A binder for this DUF995 domain-containing protein, from the Rhizobium/Agrobacterium group, faces mixed chemistry. The site's strands and loops place oily and aromatic side chains among charged ones, and covering the first kind risks stripping water from the second. Nothing here is tested at the bench: the structures and all effects on binding are computed.

Target: MKAITVSGLIMLAFASGAYAATMTAEQLKSELVGHPIHWKSKTQSGVTTYKPDGTIEATVDGDKATYKGTWSIKDNKMCEKFGKEKCATINSLGGKKYSKGGGTFTVE

Starting minibinder, 75 residues: SKEEEELYRKVRRKVKFAFWYAEPDEQVEDEDVLSIILKNLGIDPEDEEKKEKIRKIMAPFVAEFRKEQAELLAQ

The predicted pose of the binder on its target:
């Protein structure tokens, strides 16, 4: 069983009036693609953009580098390839707030 | 030299990115880190001499961030 269930414990804190809902491929395209995504973890923060042409650009706060990769959507998962391809379920938390694995992000 | 120092800094930043991108319990493999570095520095993945140079440069940084990852999991 995947360790993704650990992040579900954090999401239970949002139960009053909002709930985590796994995003479909259509929602991933409409809500995330083409929009700057502001993400934050315990140790890092930054901005990721899934461009309509299938490429990704990511920056990490405090680092001048732009990291480039590619994305695709497979079986309602967002797949990212900066090195080895990694696919993950993304959950909507409401209010343009989302979760993925051990982190959260917002779309603006 | 300045060029060598900058290469070390660039490599370290990309190793840090690779570990940040990984799940906390994910085993980050050297080949995945190398792939990220080669792509983002524009190094030909068929250039075995440059690949080996990058492997040597990245090794201490990989060890550093692997230790940090283990410490986070122990919390």
């Amino acid at each position: 069983m995947k360790a993704i269930t650990v992040s579900g414990l954090i999401m239970l804190a949002f139960a009053s009036g909002a709930y985590a809902a796994t995003m479909t491929a259509e929602q991933l395209k409409s809500e995330l693609v083409g929009h700057p995504i502001h993400w934050k973890s315990k140790t890092q923060s930054g901005v990721t953009t899934y461009k309509p042409d299938g490429t990704i650009e990511a920056t990490v706060d405090g680092d001048k580098a732009t990291y480039k990769g590619t994305w695709s959507i497979k079986d309602n998962k967002m797949c990212e390839k900066f090195g080895k391809e990694k696919c993950a379920t993304i959950n909507s938390l409401g209010g343009k707030k989302y979760s993925k694995g051990g982190g959260t992000f917002t779309v603006e | 030299s300045k060029e060598e120092e900058e290469l070390y800094r660039k490599v370290r930043r990309k190793v840090k990115f690779a570990f940040w991108y990984a799940e906390p319990d994910e085993q980050v493999e050297d080949e995945d880190v190398l792939s990220i570095i080669l792509k983002n520095l524009g190094i030909d993945p068929e250039d075995e001499e440059k690949k080996e140079k990058i492997r040597k440069i990245m090794a201490p940084f990989v060890a550093e961030f692997r230790k940090e990852q283990a410490e986070l999991l122990a919390q």

Each mutant is built on the best design so far, called the reference, and compared with it.

## Mutant 1: W20Y, K39M

With W20Y and K39M, computed binding goes up. The starting design has no reliable placement, but now binder Tyr20 in helix 1 rests against target Gln44 and Val60, and binder Met39 in helix 2 meets target Phe82. Either mutation could be responsible, and both enter the reference.

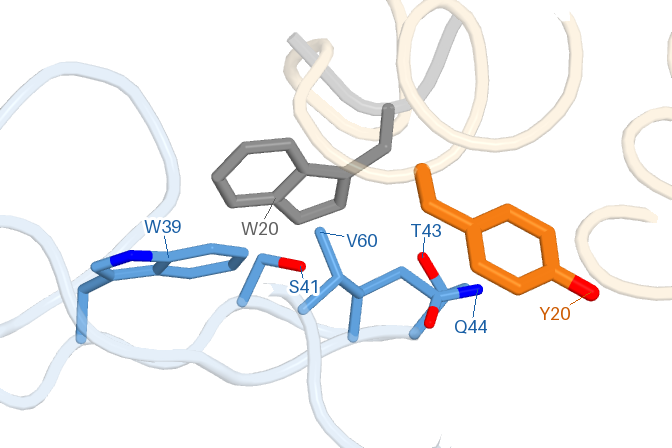
W20Y, with the old side chain gray, the new one orange, and target residues including Gln44 and Val60 blue. Throughout, dashed lines are the polar contacts of just the one model drawn; some don't hold up in repeat predictions, and the text doesn't count them.

## Mutant 2: F17W, M39W

F17W with M39W is predicted to bind far worse. In the reference, binder Phe17 nestles among target Ala58, Val60, Tyr67 and Phe82, the last shared with binder Met39. With the tryptophans, no convincing complex forms. Crowding is plausible, though neither position can be singled out.

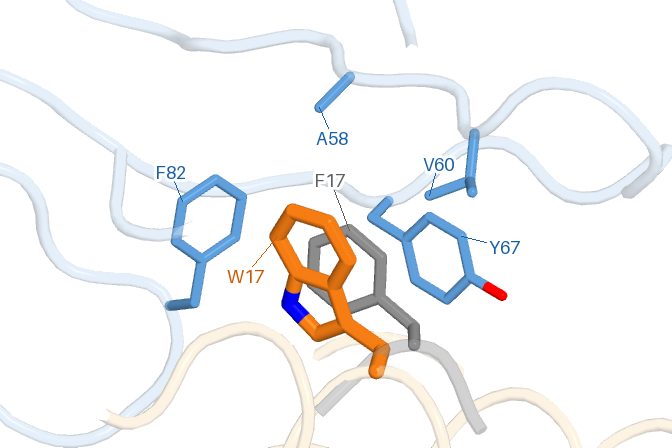
F17W with target Ala58, Val60, Tyr67 and Phe82.

## Mutant 3: R13K, F17M

Predicted binding is much weaker with R13K and F17M. Binder Arg13 has a backbone hydrogen bond with target Tyr67 in the reference, whereas this mutant cannot be placed reliably. Lysine keeps the charge and methionine the oiliness, so shape may matter at one or both positions.

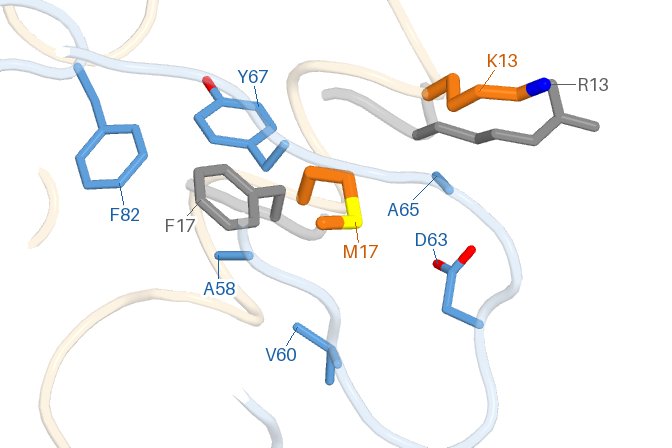
R13K and F17M with target Val60, Asp63, Tyr67 and Phe82.

## Mutant 4: D32E, I36V

D32E plus I36V underperforms heavily in silico. On the reference's helix 2, Asp32 leans on target Lys84 and Ile36 on target Phe82. Adding a carbon to one and removing a carbon from the other leaves the binder's position uncertain, suggesting a close fit for at least one.

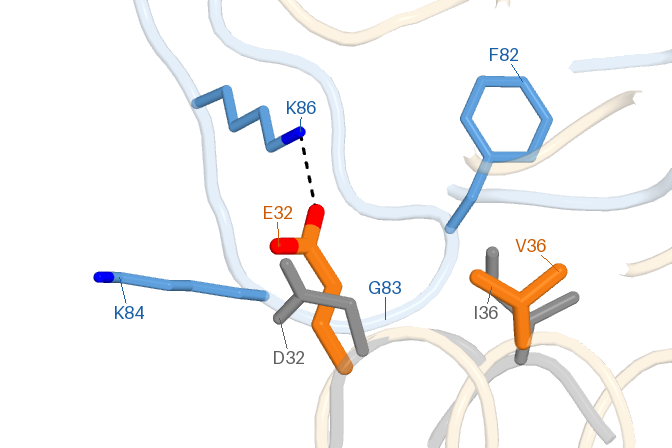
D32E and I36V with target Phe82, Gly83 and Lys84.

## Mutant 5: Y21G

Y21G sends computed binding sharply down. Binder Tyr21, in helix 1, lies against target Trp39, Ala58, Glu80 and Phe82, and hydrogen-bonds to Thr48 and Glu80. Glycine gives up both ring and hydroxyl and may also loosen the helix. No dependable binding mode remains.

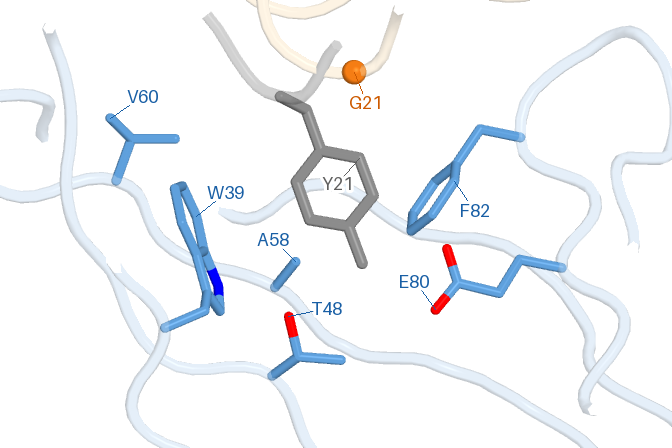
Y21G with target Trp39, Thr48, Glu80 and Phe82.

## Mutant 6: M39E

M39E leaves predicted binding about the same. Binder Met39's contact with target Phe82 gives way to a salt bridge between the new glutamate and target Lys81. One interaction may compensate for the other, and the reference keeps methionine.

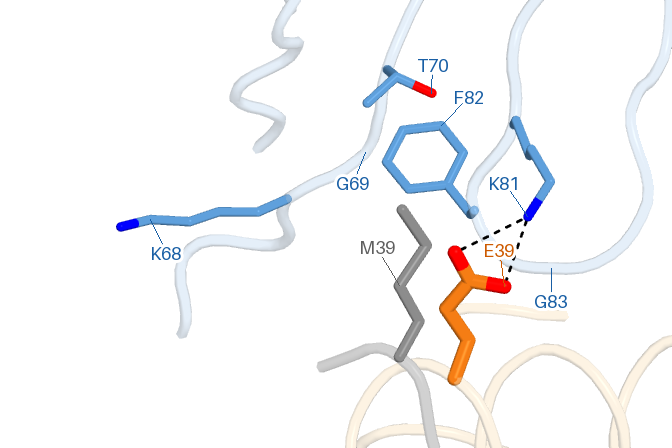
M39E with target Lys81 and Phe82.

## Mutant 7: Y21W

The Y21W mutant is predicted to bind worse. Tryptophan still hydrogen-bonds to target Glu80 and touches Phe82, and it adds Lys86, but it lacks tyrosine's contacts with target Trp39, Thr48 and Ala58. Binder Phe17 also loses target Ala58. The larger ring seems an imperfect substitute.

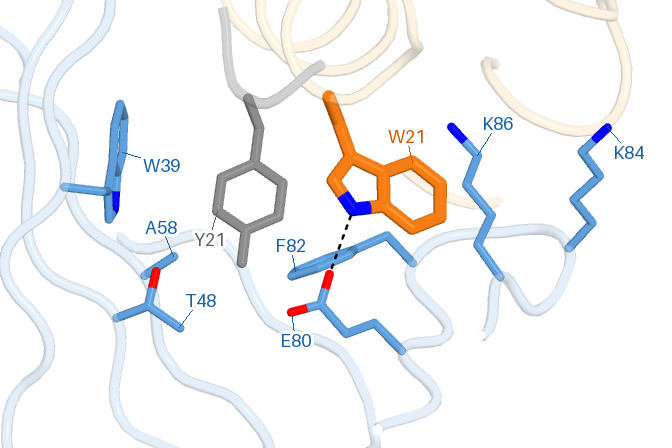
Y21W with target Trp39, Glu80, Phe82 and Lys86.

## Mutant 8: Y21E

Y21E makes predicted binding far weaker. The complex becomes too uncertain to read new contacts from. A likely cause is that glutamate removes the ring lying against target Phe82, and it may also be repelled by target Glu80, tyrosine's hydrogen-bond partner.

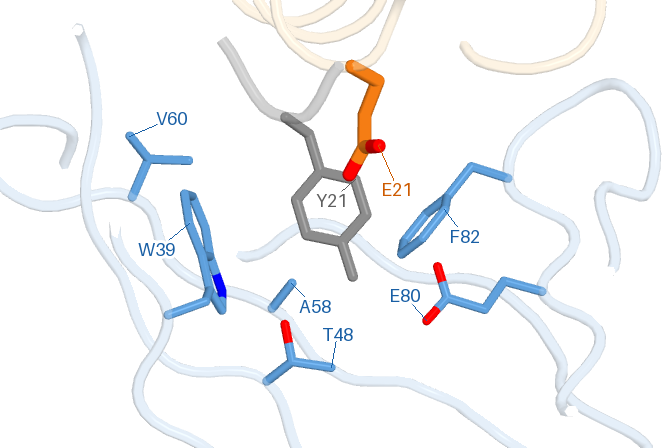
Y21E with target Thr48, Glu80 and Phe82.

## Mutant 9: M39Y

Computed binding holds roughly steady with M39Y. The tyrosine settles against target Lys68 and Gly69 in place of methionine's partner, Phe82. This binder position appears to have several surfaces within reach. The mutation is not kept.

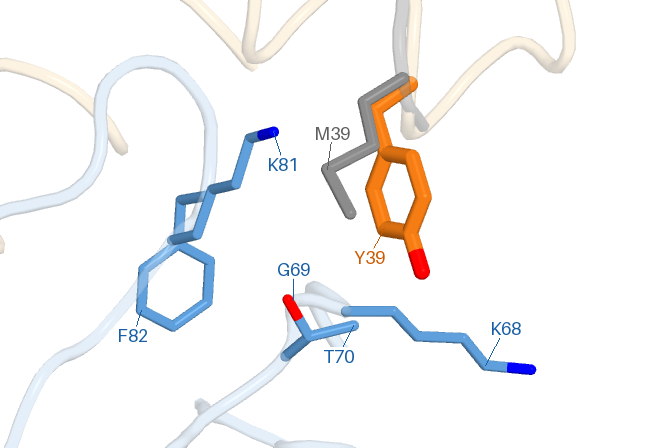
M39Y with target Lys68, Gly69 and Phe82.

## Mutant 10: F17L

F17L underperforms by a wide margin in silico. Binder Phe17's seat among target Ala58, Val60, Tyr67 and Phe82 gives way to no clear arrangement. This single mutation isolates the position: being hydrophobic is not enough. A need for phenylalanine's size and flat shape would also fit the earlier tryptophan and methionine mutants.

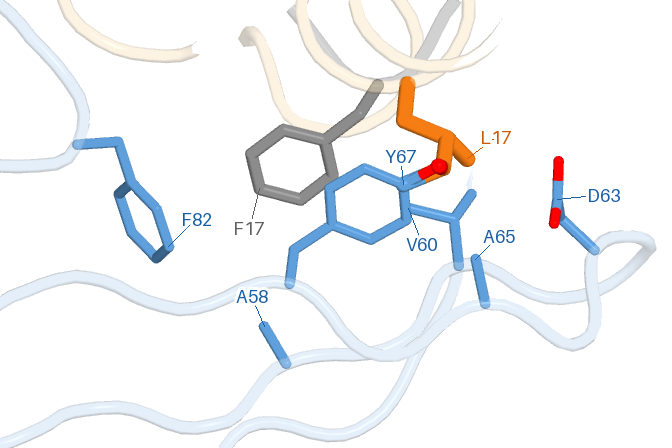
F17L with target Ala58, Val60, Tyr67 and Phe82.

## Mutant 11: E26K

With E26K, predicted binding is essentially unchanged. Glu26, in a binder loop, forms a salt bridge with target Lys86, while lysine finds no lasting partner. Binder Phe17 also loses target Ala58. New contacts may offset this: binder Arg13 rests on target Tyr67, and binder Ser35 and Leu73 gain hydrogen bonds involving backbone atoms with target Lys84 and Lys42, respectively.

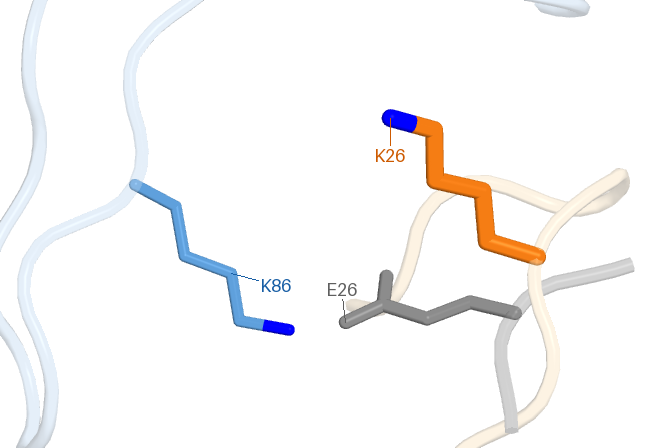
E26K with target Lys86.

## Mutant 12: E26L

E26L performs on a par with the reference in silico. Leucine still touches target Lys86 but cannot form glutamate's salt bridge. That charge pair looks dispensable in this design, although binder Glu26 stays in the reference.

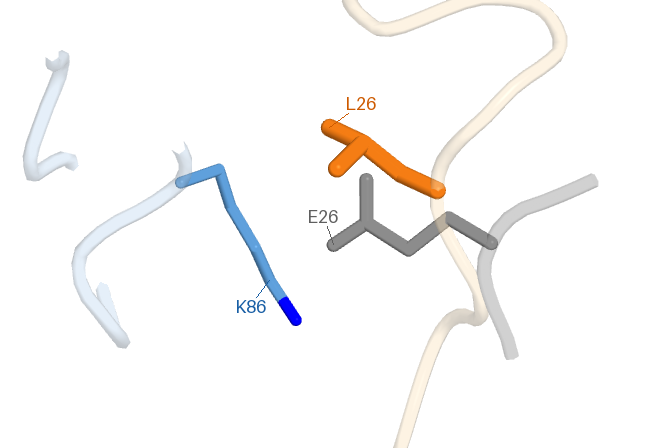
E26L with target Lys86, the old binder overlaid on the new pose.

## Mutant 13: K14L, Y21F

Computed binding goes down with K14L and Y21F. Binder position 14 touches target Tyr67 as either residue, but binder Phe21 holds no stable contact. The binder shifts, its Phe17 losing target Ala58 and its Arg13 trading the hydrogen bond with target Tyr67 for simple contact. The missing hydroxyl is the natural suspect, though K14L may contribute.

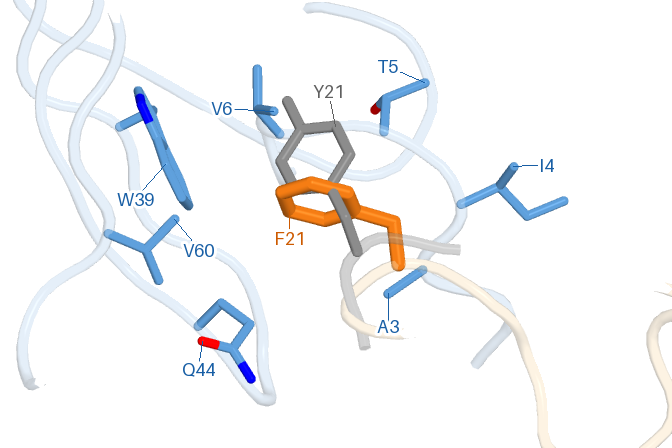
Y21F with target Trp39, Gln44 and Val60, the old binder overlaid on the new pose.

## Mutant 14: Y21Q

Y21Q is predicted to bind much worse. Glutamine could in principle hydrogen-bond to target Thr48 or Glu80 as tyrosine does, yet the binder finds no well-defined position. Polarity without the ring appears insufficient.

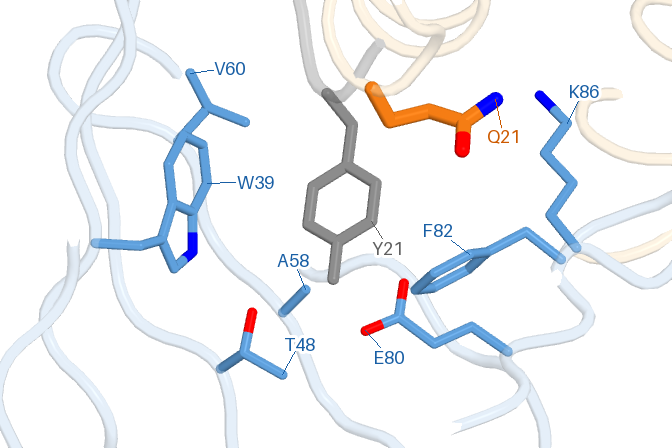
Y21Q with target Thr48, Glu80 and Phe82.

## Mutant 15: M39L

Predicted binding is weaker with M39L. Leucine touches target Phe82 just as methionine does, but binder Tyr21 loses target Trp39 and Ala58. Since glutamate and tyrosine are tolerated here, the cost may come from leucine's particular shape disturbing the fit elsewhere.

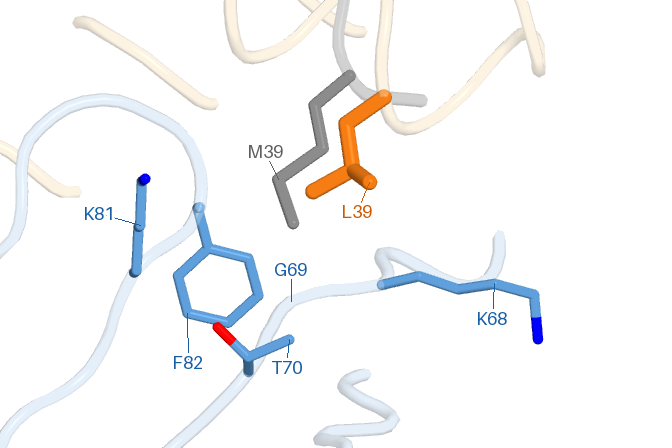
M39L with target Lys68, Lys81 and Phe82.

## Mutant 16: I36F

I36F outperforms the reference in silico and is carried forward. Phenylalanine keeps isoleucine's contact with target Phe82, and the binder shifts. Its Tyr21 gains contact and a backbone hydrogen bond with target Lys86, and its Asp32 reaches target Gly83.

In exchange, binder Arg13 loses its hydrogen bond with target Tyr67, while binder Phe17 and Tyr21 leave target Ala58 and Trp39, respectively. A broad ring may suit this aromatic patch better than a branched chain, though the gain could come from the wider rearrangement.

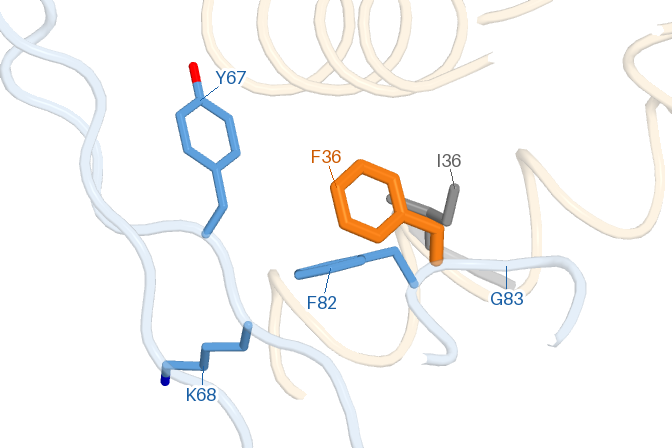
I36F with target Tyr67 and Phe82, the old binder overlaid on the new pose.

## Mutant 17: Y20N

Y20N makes predicted binding stronger and joins the reference. By now binder Tyr20 only grazes target Gln44, and asparagine does the same. Binder Met39 gains a contact with target Lys68, but the contacts at binder position 20 do not explain the improvement.

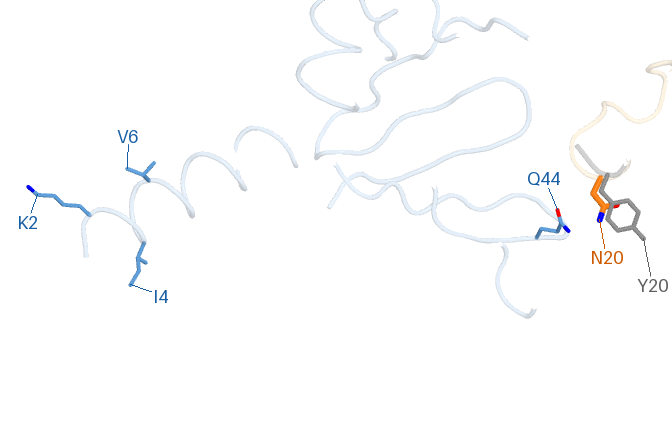
Y20N with target Lys2, Ile4, Val6 and Gln44.

## Mutant 18: Y21E, E26I

Combining Y21E and E26I drives computed binding far down. Binder Glu21 keeps the backbone hydrogen bond to target Lys86, but loses tyrosine's contact with target Phe82 and sets a negative charge beside target Glu80. Binder Ile26 touches target Lys84 instead of bridging to Lys86, and binder Asp32 loses its contact with Lys84. Earlier single mutants point to Y21E as the likelier cause.

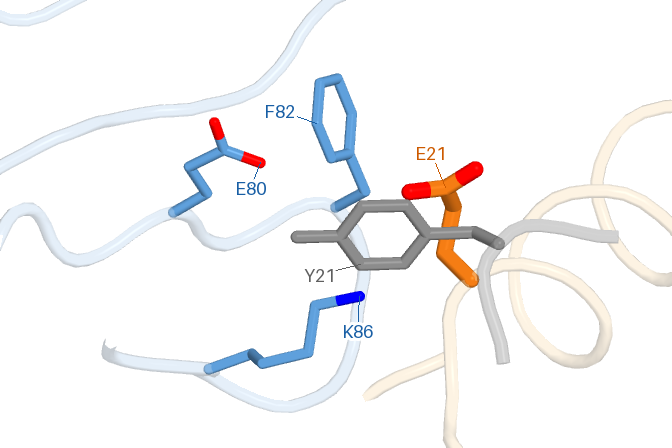
Y21E with target Glu80, Phe82 and Lys86.

## What this target wants

The best design is mutant 17, which differs from the start by W20N, I36F and K39M. It is predicted to bind far better than the start, with a confidently modelled interface.

Final sequence: SKEEEELYRKVRRKVKFAFNYAEPDEQVEDEDVLSFILMNLGIDPEDEEKKEKIRKIMAPFVAEFRKEQAELLAQ

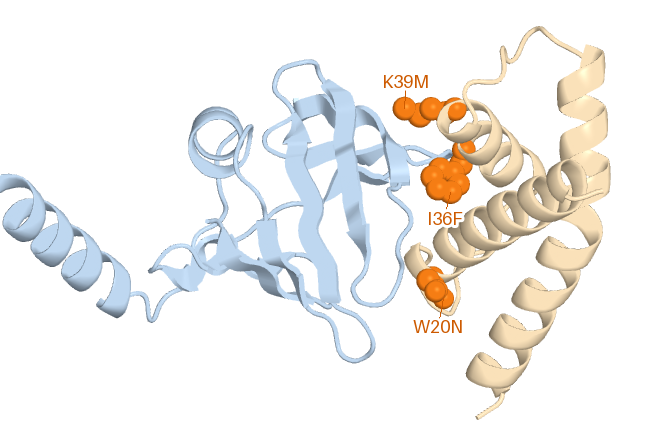
The final complex, with the target pale blue, the binder pale orange, and side chains that differ from the start as orange spheres.

The predictions favor aromatic rings gathered around target Phe82. Binder position 17 needs phenylalanine, which also covers target Val60 and Tyr67. Position 21 does best with tyrosine, offering a ring to target Phe82 and a hydrogen bond to target Glu80. At position 36, phenylalanine is preferred to isoleucine and spans target Tyr67 and Phe82.

Polar contacts surround this core. Binder Arg13 pairs with target Asp63, binder Asp32 lies against target Gly83 and Lys84, and binder Asn40 hydrogen-bonds to the backbone of target Lys68, though none is varied alone. The binder has more freedom at position 26, which accepts glutamate, lysine or leucine, and at 39, which accepts methionine, glutamate or tyrosine. At 20, asparagine is favored over tyrosine.

The predictions argue against leucine at binder positions 17 and 39, against enlarging the ring at 21, and especially against replacing that ring with glycine, glutamine or a negative charge facing target Glu80.